Designing a nanobody against an archaeal eL8-family protein

The surface this nanobody covers is a short helix and the loop that follows it, with acidic side chains at one end, small and oily ones in the middle, and a proline and a tyrosine in the loop. It belongs to a ribosomal protein eL8/eL30/eS12/Gadd45 domain-containing protein from a Candidatus Woesearchaeota archaeon. All structures and binding effects described here come from computation, with the effects judged by an interface score rather than an experiment.

Target sequence: MVAITTVIKDKKKLVFGKAETLRILKEGKLAEVFLTTNLNDKESYKRLAALTDTKVNVIKQTNDELGALCRKPYAISIIGLKK

Starting nanobody: QVQLVESGGGSVQAGGSLRLSCAASGNTSGISTVGWFRQAPGKEREGVAALNLKYLVPYYADSVKGRFTVSLDNAKNTVYLQMNSLKPEDTALYYCAANEGLGGRSVYDPRGYDYWGQGTQVTVSA

This is the structural model for those sequences.
Amino acid sequence: MVAITTVIKDKKKLVFGKAETLRILKEGKLAEVFLTTNLNDKESYKRLAALTDTKVNVIKQTNDELGALCRKPYAISIIGLKK
Amino acid sequence: QVQLVESGGGSVQAGGSLRLSCAASGNTSGISTVGWFRQAPGKEREGVAALNLKYLVPYYADSVKGRFTVSLDNAKNTVYLQMNSLKPEDTALYYCAANEGLGGRSVYDPRGYDYWGQGTQVTVSA
């Protein structure tokens, strides 16, 4: 498992946010999704990830913390890593 | 139950420097982000800088990048705004603000902040 701090260093393969990550997850084009500790309804994402053989990591960061780690001026609840 | 008190405002000539302080007291353990805002007469309050306190990630509005620096003194529970190369257009009432989470807002959005200081005046003469 690749640490979230390593994954966010190369943003070209990343998808940020619930809507865009969900879209690409349903297309089966994600290798991995990272769910923040305070995300509601994590089970919905886990079920979809299982259908597309996508790895799921629940990280220790909140959405505010993940946003800060990504150096975005807003919260980020989910990140997807493209295949 | 967080109180914020700004200080360090004053009058300087263009090109000068000031350091603003935002001292926090009360139950500060839940504070996530401290933001600096300014409001000139007749204008809306705008976000100029912010600091995420867990990772010490700073944010700057384009108008102040390279001139302003935000930092934390953890021992004093104080966030600073170092303002260098000041311009007349920086003249405003400066506020610090704090939140316990962005609530879906940007760090520059005053609606994302729960606690506010009283403001400190910065006046920059040509």

Numbering runs sequentially along each chain, not by an antibody scheme. Residues numbered 61 to 75 below belong to the target; all others, and every mutation, belong to the nanobody.

Initially, the nanobody's CDR2 loop covers the helix. Asn52 rests on Ala68, Lys54 forms a salt bridge with Glu65, Tyr55 lies against Glu65 and Leu69, and Val57 meets Ala68 and Arg71. Tyr59 reaches the target's loop at Lys72 and Pro73. In CDR3, the backbones of Leu102 and Val107 hydrogen-bond to Asp64 and Pro73 respectively, and Tyr108 leans on Pro73.

Each variant is made from, and compared with, the best design so far, called the template.

What happens on changing tyrosine 55 to lysine and glycine 101 to lysine?

Result: The pair is predicted to be very damaging. Tyr55 covered Glu65 and Leu69, while Gly101 only grazed Asp64. Lysines might seem suited to these acidic neighbours, but no reliable binding arrangement emerges. Losing the ring over Leu69 is a plausible cause, though neither mutation is tested alone.

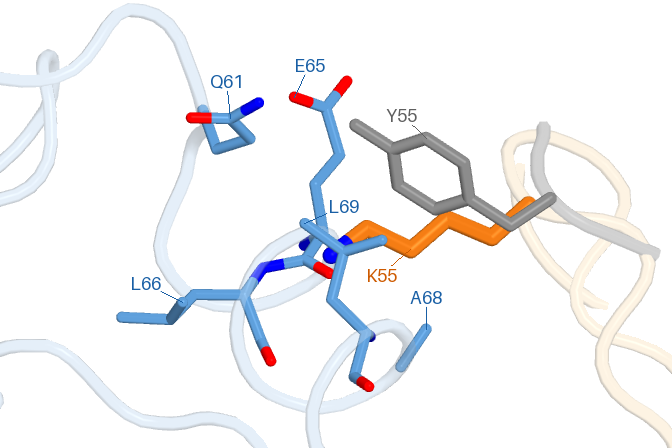
Tyrosine 55 to lysine, overlaid on the template's pose near Glu65 and Leu69, with the old side chain gray, the new one orange and target residues blue. Only one of the repeated predictions is pictured each time, with dashes for its possible hydrogen bonds; the text follows the consensus of the predictions, so the two can differ.

How does the nanobody fare with serine 106 to glycine, valine 107 to isoleucine and aspartate 114 to tyrosine?

Result: It is predicted to bind worse. Ile107 keeps valine's backbone hydrogen bond and packing with Pro73, position 106 still only brushes that proline, and 114 has no lasting contact either way. Tyr108, however, loses its hold on Pro73, perhaps because the loop shifts.

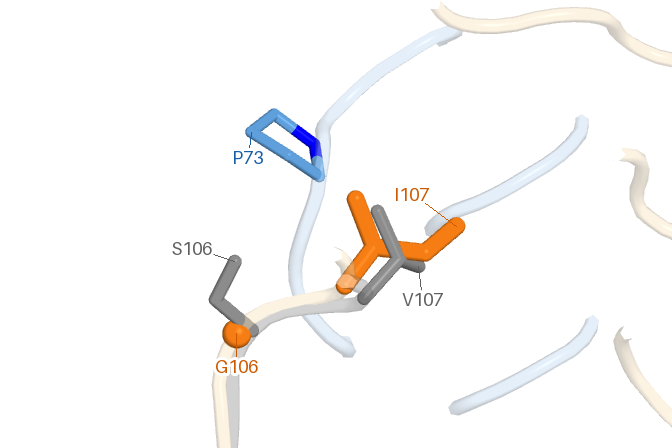
Valine 107 to isoleucine and serine 106 to glycine beside the target's Pro73.

What about arginine 105 to tyrosine with serine 106 to asparagine?

Result: The mutations are predicted to be tolerated, with no real gain. Tyr105 skims Pro73, where arginine skimmed Tyr74 too. Asn106 sits more firmly on Pro73 than serine did, but Tyr108 lets go of it, so one contact may simply replace another.

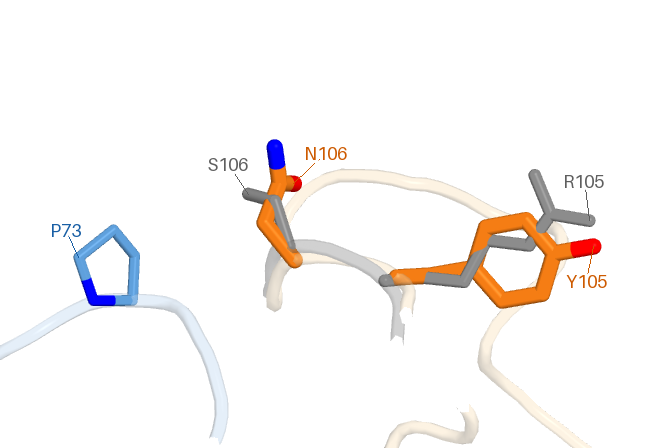
Arginine 105 to tyrosine and serine 106 to asparagine near the target's Pro73.

What follows from tyrosine 59 to glutamine, leucine 102 to serine and arginine 105 to serine?

Result: This variant is far inferior by the score, and its position on the target is uncertain. Tyr59 lay against Lys72 and Pro73 and hydrogen-bonded to the Lys72 backbone, Leu102 rested on Tyr74, and Arg105 was peripheral. Smaller polar replacements probably strip too much nonpolar surface from the target's loop.

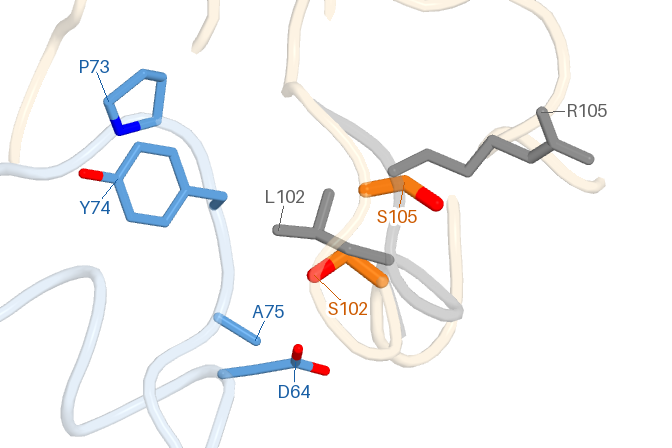
Leucine 102 to serine and arginine 105 to serine, overlaid on the template's pose near Asp64, Pro73 and Tyr74.

Suppose the mutations are serine 32 to aspartate, tyrosine 59 to leucine and serine 106 to leucine?

Result: Predicted binding is much worse, with no dependable pose. Leucine cannot make Tyr59's hydrogen bond, and Asp32, in CDR1, brings negative charge where serine grazed Asp64. Either could matter, as could added bulk at 106 beside Pro73.

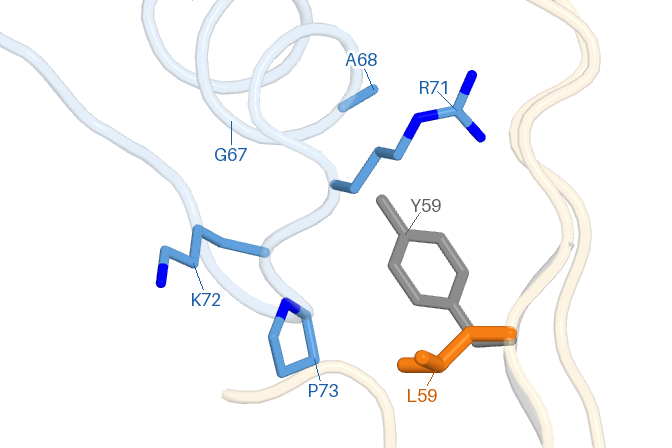
Tyrosine 59 to leucine, overlaid on the template's pose near Arg71, Lys72 and Pro73.

How does arginine 105 to tyrosine do alongside serine 106 to threonine?

Result: The combination is predicted to be advantageous and becomes the template. Position 105 still lightly touches Pro73 and Tyr74, and 106 Pro73, so the contacts do not explain the gain. This variant differs from the earlier Tyr105 variant only at 106, where threonine outperforms asparagine and leaves Tyr108 on the proline.

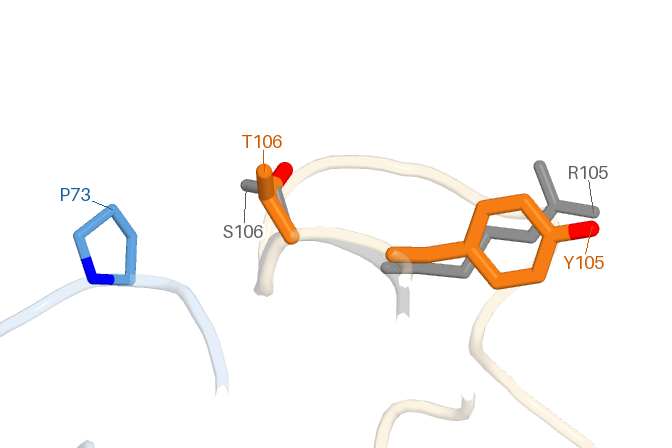
Arginine 105 to tyrosine and serine 106 to threonine near the target's Pro73.

What is the effect of tyrosine 55 to histidine, valine 57 to isoleucine and glycine 101 to histidine?

Result: Together they are predicted to be severely damaging. His55 still meets Glu65 and Leu69, Ile57 still meets Ala68 and Arg71, and 101 remains marginal. Yet the salt bridge from Lys54 to Glu65 disappears. The smaller, more polar ring at 55 may support its neighbour less well.

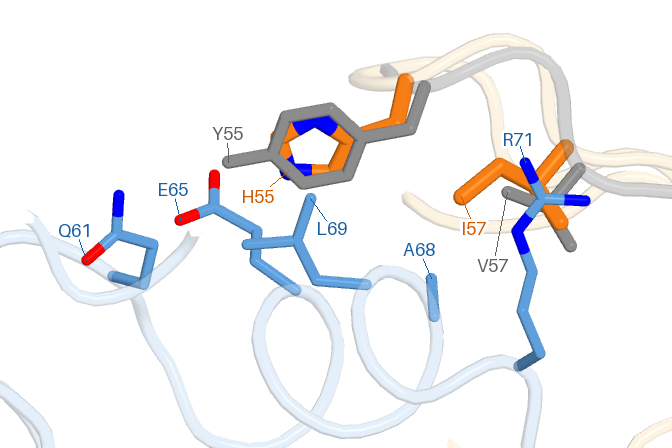
Tyrosine 55 to histidine and valine 57 to isoleucine against Glu65, Ala68, Leu69 and Arg71.

And asparagine 52 to phenylalanine with valine 57 to isoleucine?

Result: This variant is predicted to bind better, and both mutations carry forward. Asn52 reached only Ala68, whereas Phe52 spreads across Asp64, Glu65 and Ala68. Ile57 keeps valine's partners, and Leu102 now also presses on Asp64. Alanine's tiny side chain leaves room on a helix, which the ring and the longer isoleucine plausibly fill.

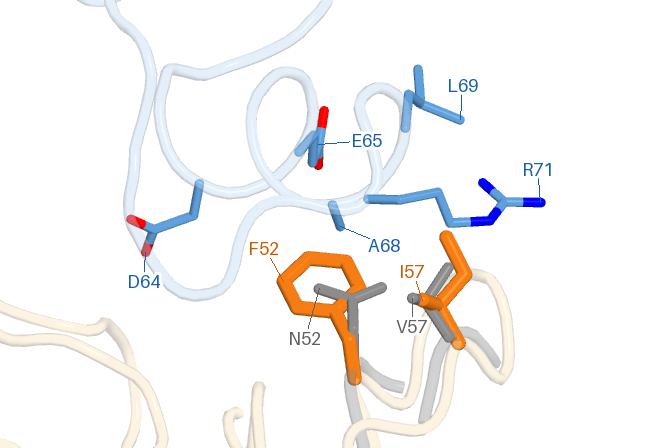
Asparagine 52 to phenylalanine and valine 57 to isoleucine beside Asp64, Glu65, Ala68 and Arg71.

What comes of threonine 33 to valine, asparagine 99 to leucine and glycine 101 to arginine?

Result: The trio is superior by the score and forms the new template. Positions 33 and 99 have no sustained target contact before or after, and Arg101, like glycine, only grazes Asp64. The unchanged Leu102 gains contact with Ala75. Better loop support or attraction to the acidic patch could contribute, but the credit cannot be divided.

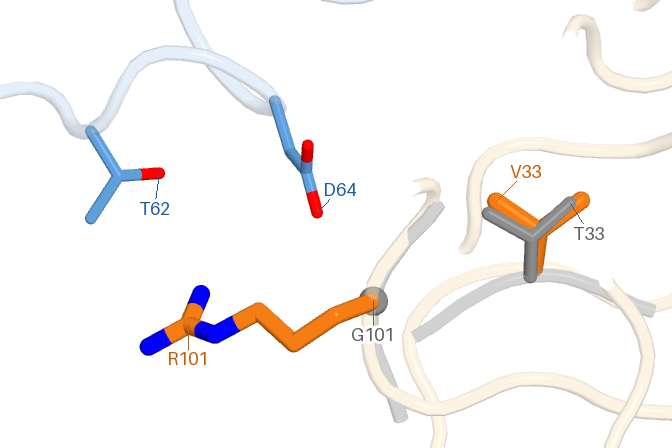
Glycine 101 to arginine and threonine 33 to valine, with the target's Thr62 and Asp64.

How does the template respond to phenylalanine 52 to tyrosine, lysine 54 to arginine and tyrosine 108 to asparagine?

Result: It is predicted to bind far worse, and no trustworthy pose is found. The first two mutations look conservative, but they alter the ring on the helix and the salt bridge to Glu65, while the third removes a ring from Pro73. Any of them could be responsible.

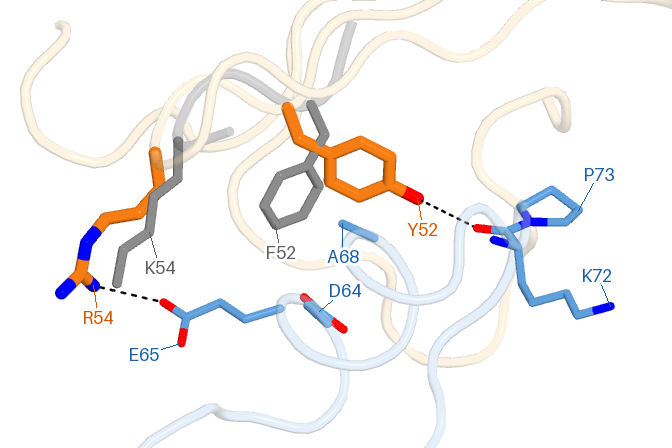
Phenylalanine 52 to tyrosine and lysine 54 to arginine, overlaid on the template's pose near Asp64, Glu65 and Ala68.

What if the changes are phenylalanine 52 to arginine and arginine 101 to threonine?

Result: The predicted damage is large. Arg52 hydrogen-bonds to the backbones of Asp64, Lys72 and Tyr74 and lies on Gly67 and Ala68, while Thr101 stays marginal. Tyr55 trades Glu65 for Ala68 and Tyr59 gains Arg71, but Leu102 loses both its hydrogen bond and its packing with Asp64. The new bonds apparently do not repay what they displace.

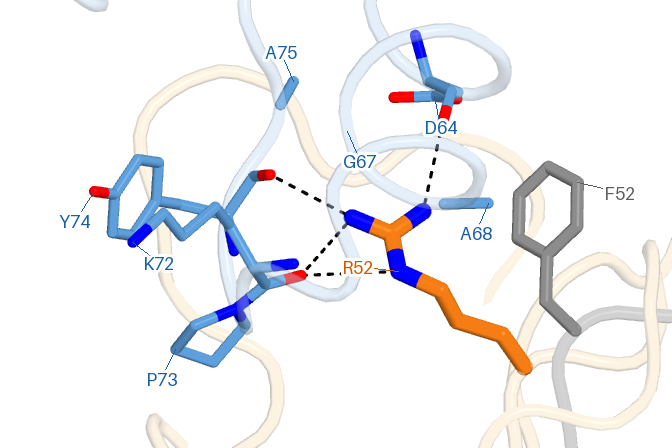
Phenylalanine 52 to arginine among the target's Asp64, Gly67, Ala68, Lys72 and Tyr74.

Where do phenylalanine 52 to histidine and isoleucine 57 to valine lead?

Result: The variant is inferior by the score. His52 keeps Ala68 but no longer covers Asp64 or Glu65, and Val57 keeps Arg71 but leaves Ala68. Both side chains are smaller, which suggests a looser fit over the helix.

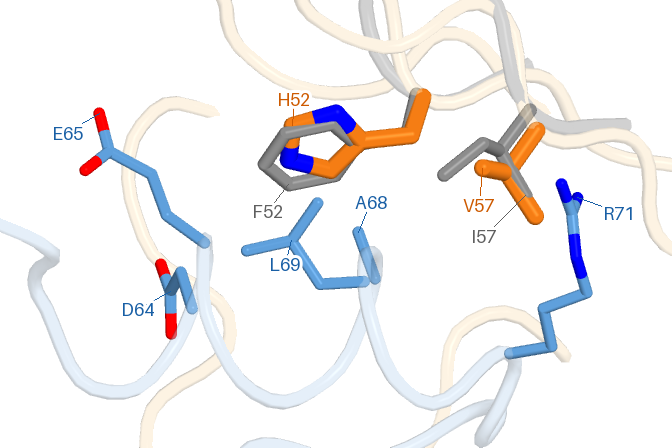
Phenylalanine 52 to histidine and isoleucine 57 to valine near Asp64, Glu65, Ala68 and Arg71.

What do isoleucine 57 to threonine and tyrosine 59 to methionine do?

Result: They are predicted to be highly damaging. Thr57 retains isoleucine's partners and adds a hydrogen bond to the Ala68 backbone. Met59 lies along Arg71, Lys72 and Pro73 but cannot make tyrosine's bond to the Lys72 backbone. Phe52 also slips off Asp64 and Glu65, hinting that Tyr59 helps position the whole CDR2 loop.

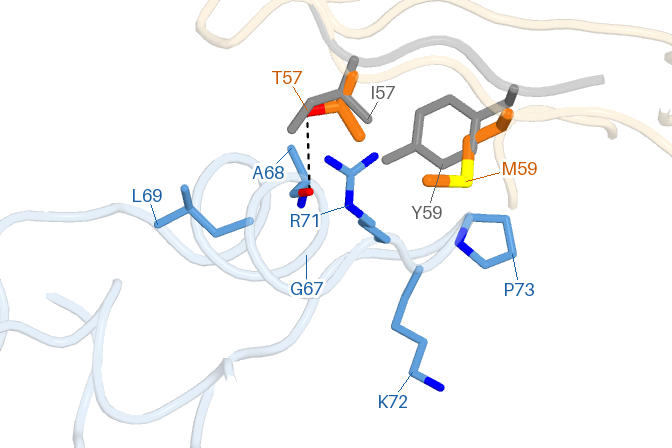
Isoleucine 57 to threonine and tyrosine 59 to methionine against Ala68, Arg71, Lys72 and Pro73.

How about tyrosine 55 to asparagine with arginine 101 to serine?

Result: This variant is predicted to bind much worse. Asn55 only brushes Glu65, Ala68 and Leu69, and Ser101 remains at the edge of Asp64. Phe52 loses Glu65, although Tyr59 picks up Arg71. Asparagine seems too short and polar to cover Leu69, but removing the charge at 101 may also count.

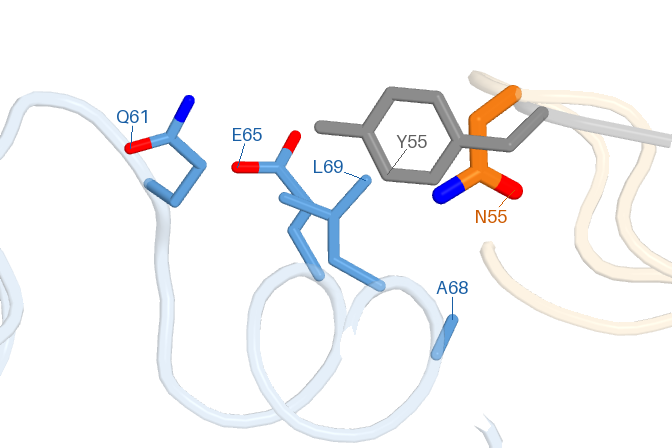
Tyrosine 55 to asparagine near the target's Glu65, Ala68 and Leu69.

What happens when phenylalanine 52 to arginine is paired with tyrosine 105 to phenylalanine?

Result: The pair is far inferior by the score. Phe105 keeps tyrosine's faint contacts with Pro73 and Tyr74. Arg52 makes the same backbone bonds as before, and Leu102 again loses its grip on Asp64. Seeing this with a different accompanying mutation points to Arg52 as the likely cause.

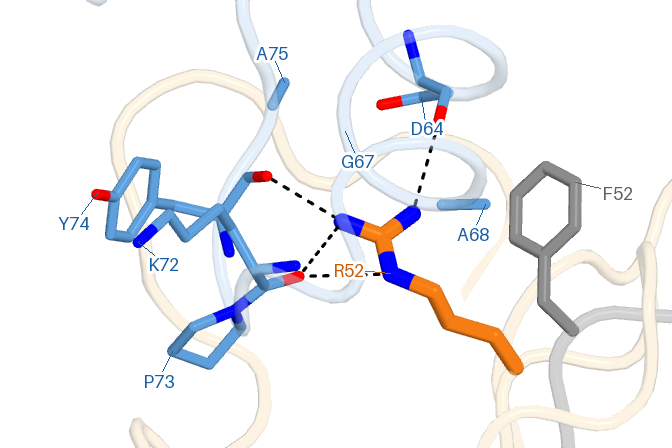
Phenylalanine 52 to arginine beside the target's Asp64, Ala68, Lys72 and Tyr74.

How do serine 32 to asparagine and isoleucine 57 to threonine turn out?

Result: They are predicted to be tolerated, and the template stands. Asn32 grazes Asp64 as serine did. Thr57 keeps Arg71 and gives up Ala68, which Tyr55 now reaches. Since threonine is acceptable here, the earlier loss with Thr57 and Met59 more likely came from replacing Tyr59.

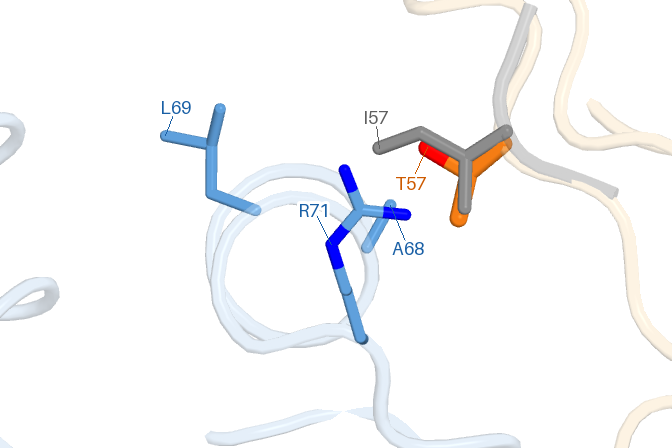
Isoleucine 57 to threonine near the target's Ala68, Leu69 and Arg71.

What is the outcome of leucine 102 to phenylalanine, valine 107 to isoleucine and tyrosine 108 to phenylalanine?

Result: Predicted binding is far worse. Phe102 keeps Asp64 and Tyr74 and gains Pro73, but loses Ala75 and the backbone hydrogen bond to Asp64. Ile107 preserves valine's contacts, while Phe108 no longer holds Pro73. Position 108 lost that contact in the other Ile107 variant too, so extra bulk may crowd this loop.

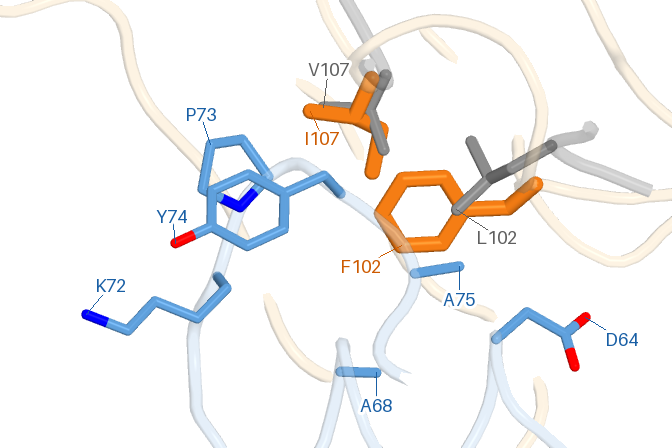
Leucine 102 to phenylalanine and valine 107 to isoleucine near Asp64, Pro73, Tyr74 and Ala75.

The best design overall is the template carrying Val33, Phe52, Ile57, Leu99, Arg101, Tyr105 and Thr106. It is predicted to bind far better than the starting nanobody, with a confidently modelled interface.

Final nanobody: QVQLVESGGGSVQAGGSLRLSCAASGNTSGISVVGWFRQAPGKEREGVAALFLKYLIPYYADSVKGRFTVSLDNAKNTVYLQMNSLKPEDTALYYCAALERLGGYTVYDPRGYDYWGQGTQVTVSA

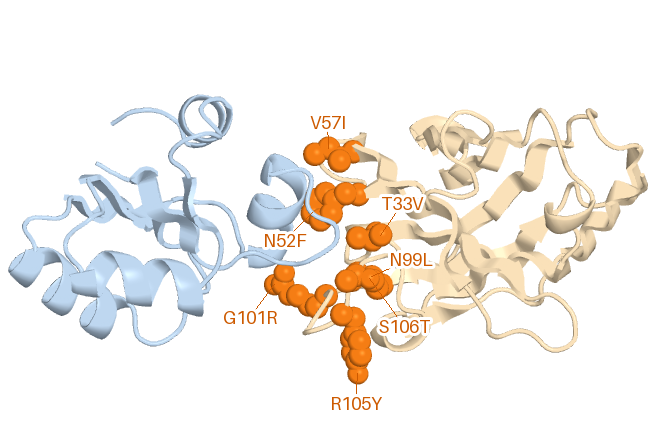
The final complex, with the target pale blue, the nanobody pale orange and side chains that differ from the start as orange spheres.

On this target's helix, the predictions favor close aromatic cover: phenylalanine at 52 over Asp64, Glu65 and Ala68, and tyrosine at 55 over Glu65 and Leu69, with Lys54 supplying the salt bridge. Position 57 suits a branched side chain against Arg71, with isoleucine in the best design and threonine tolerated. On the target's loop, they favor Tyr59 for its ring and its hydrogen bond to the Lys72 backbone, Leu102 against Asp64, Tyr74 and Ala75, and Thr106, Val107 and Tyr108 gathered around Pro73, with the backbone bonds from 102 and 107 intact.

They argue against arginine or histidine at 52, replacing Tyr55 or Tyr59, resizing Leu102 and enlarging Val107, although these mutations all came in combinations. Extra hydrogen bonds are not favored when they come at the cost of the existing fit.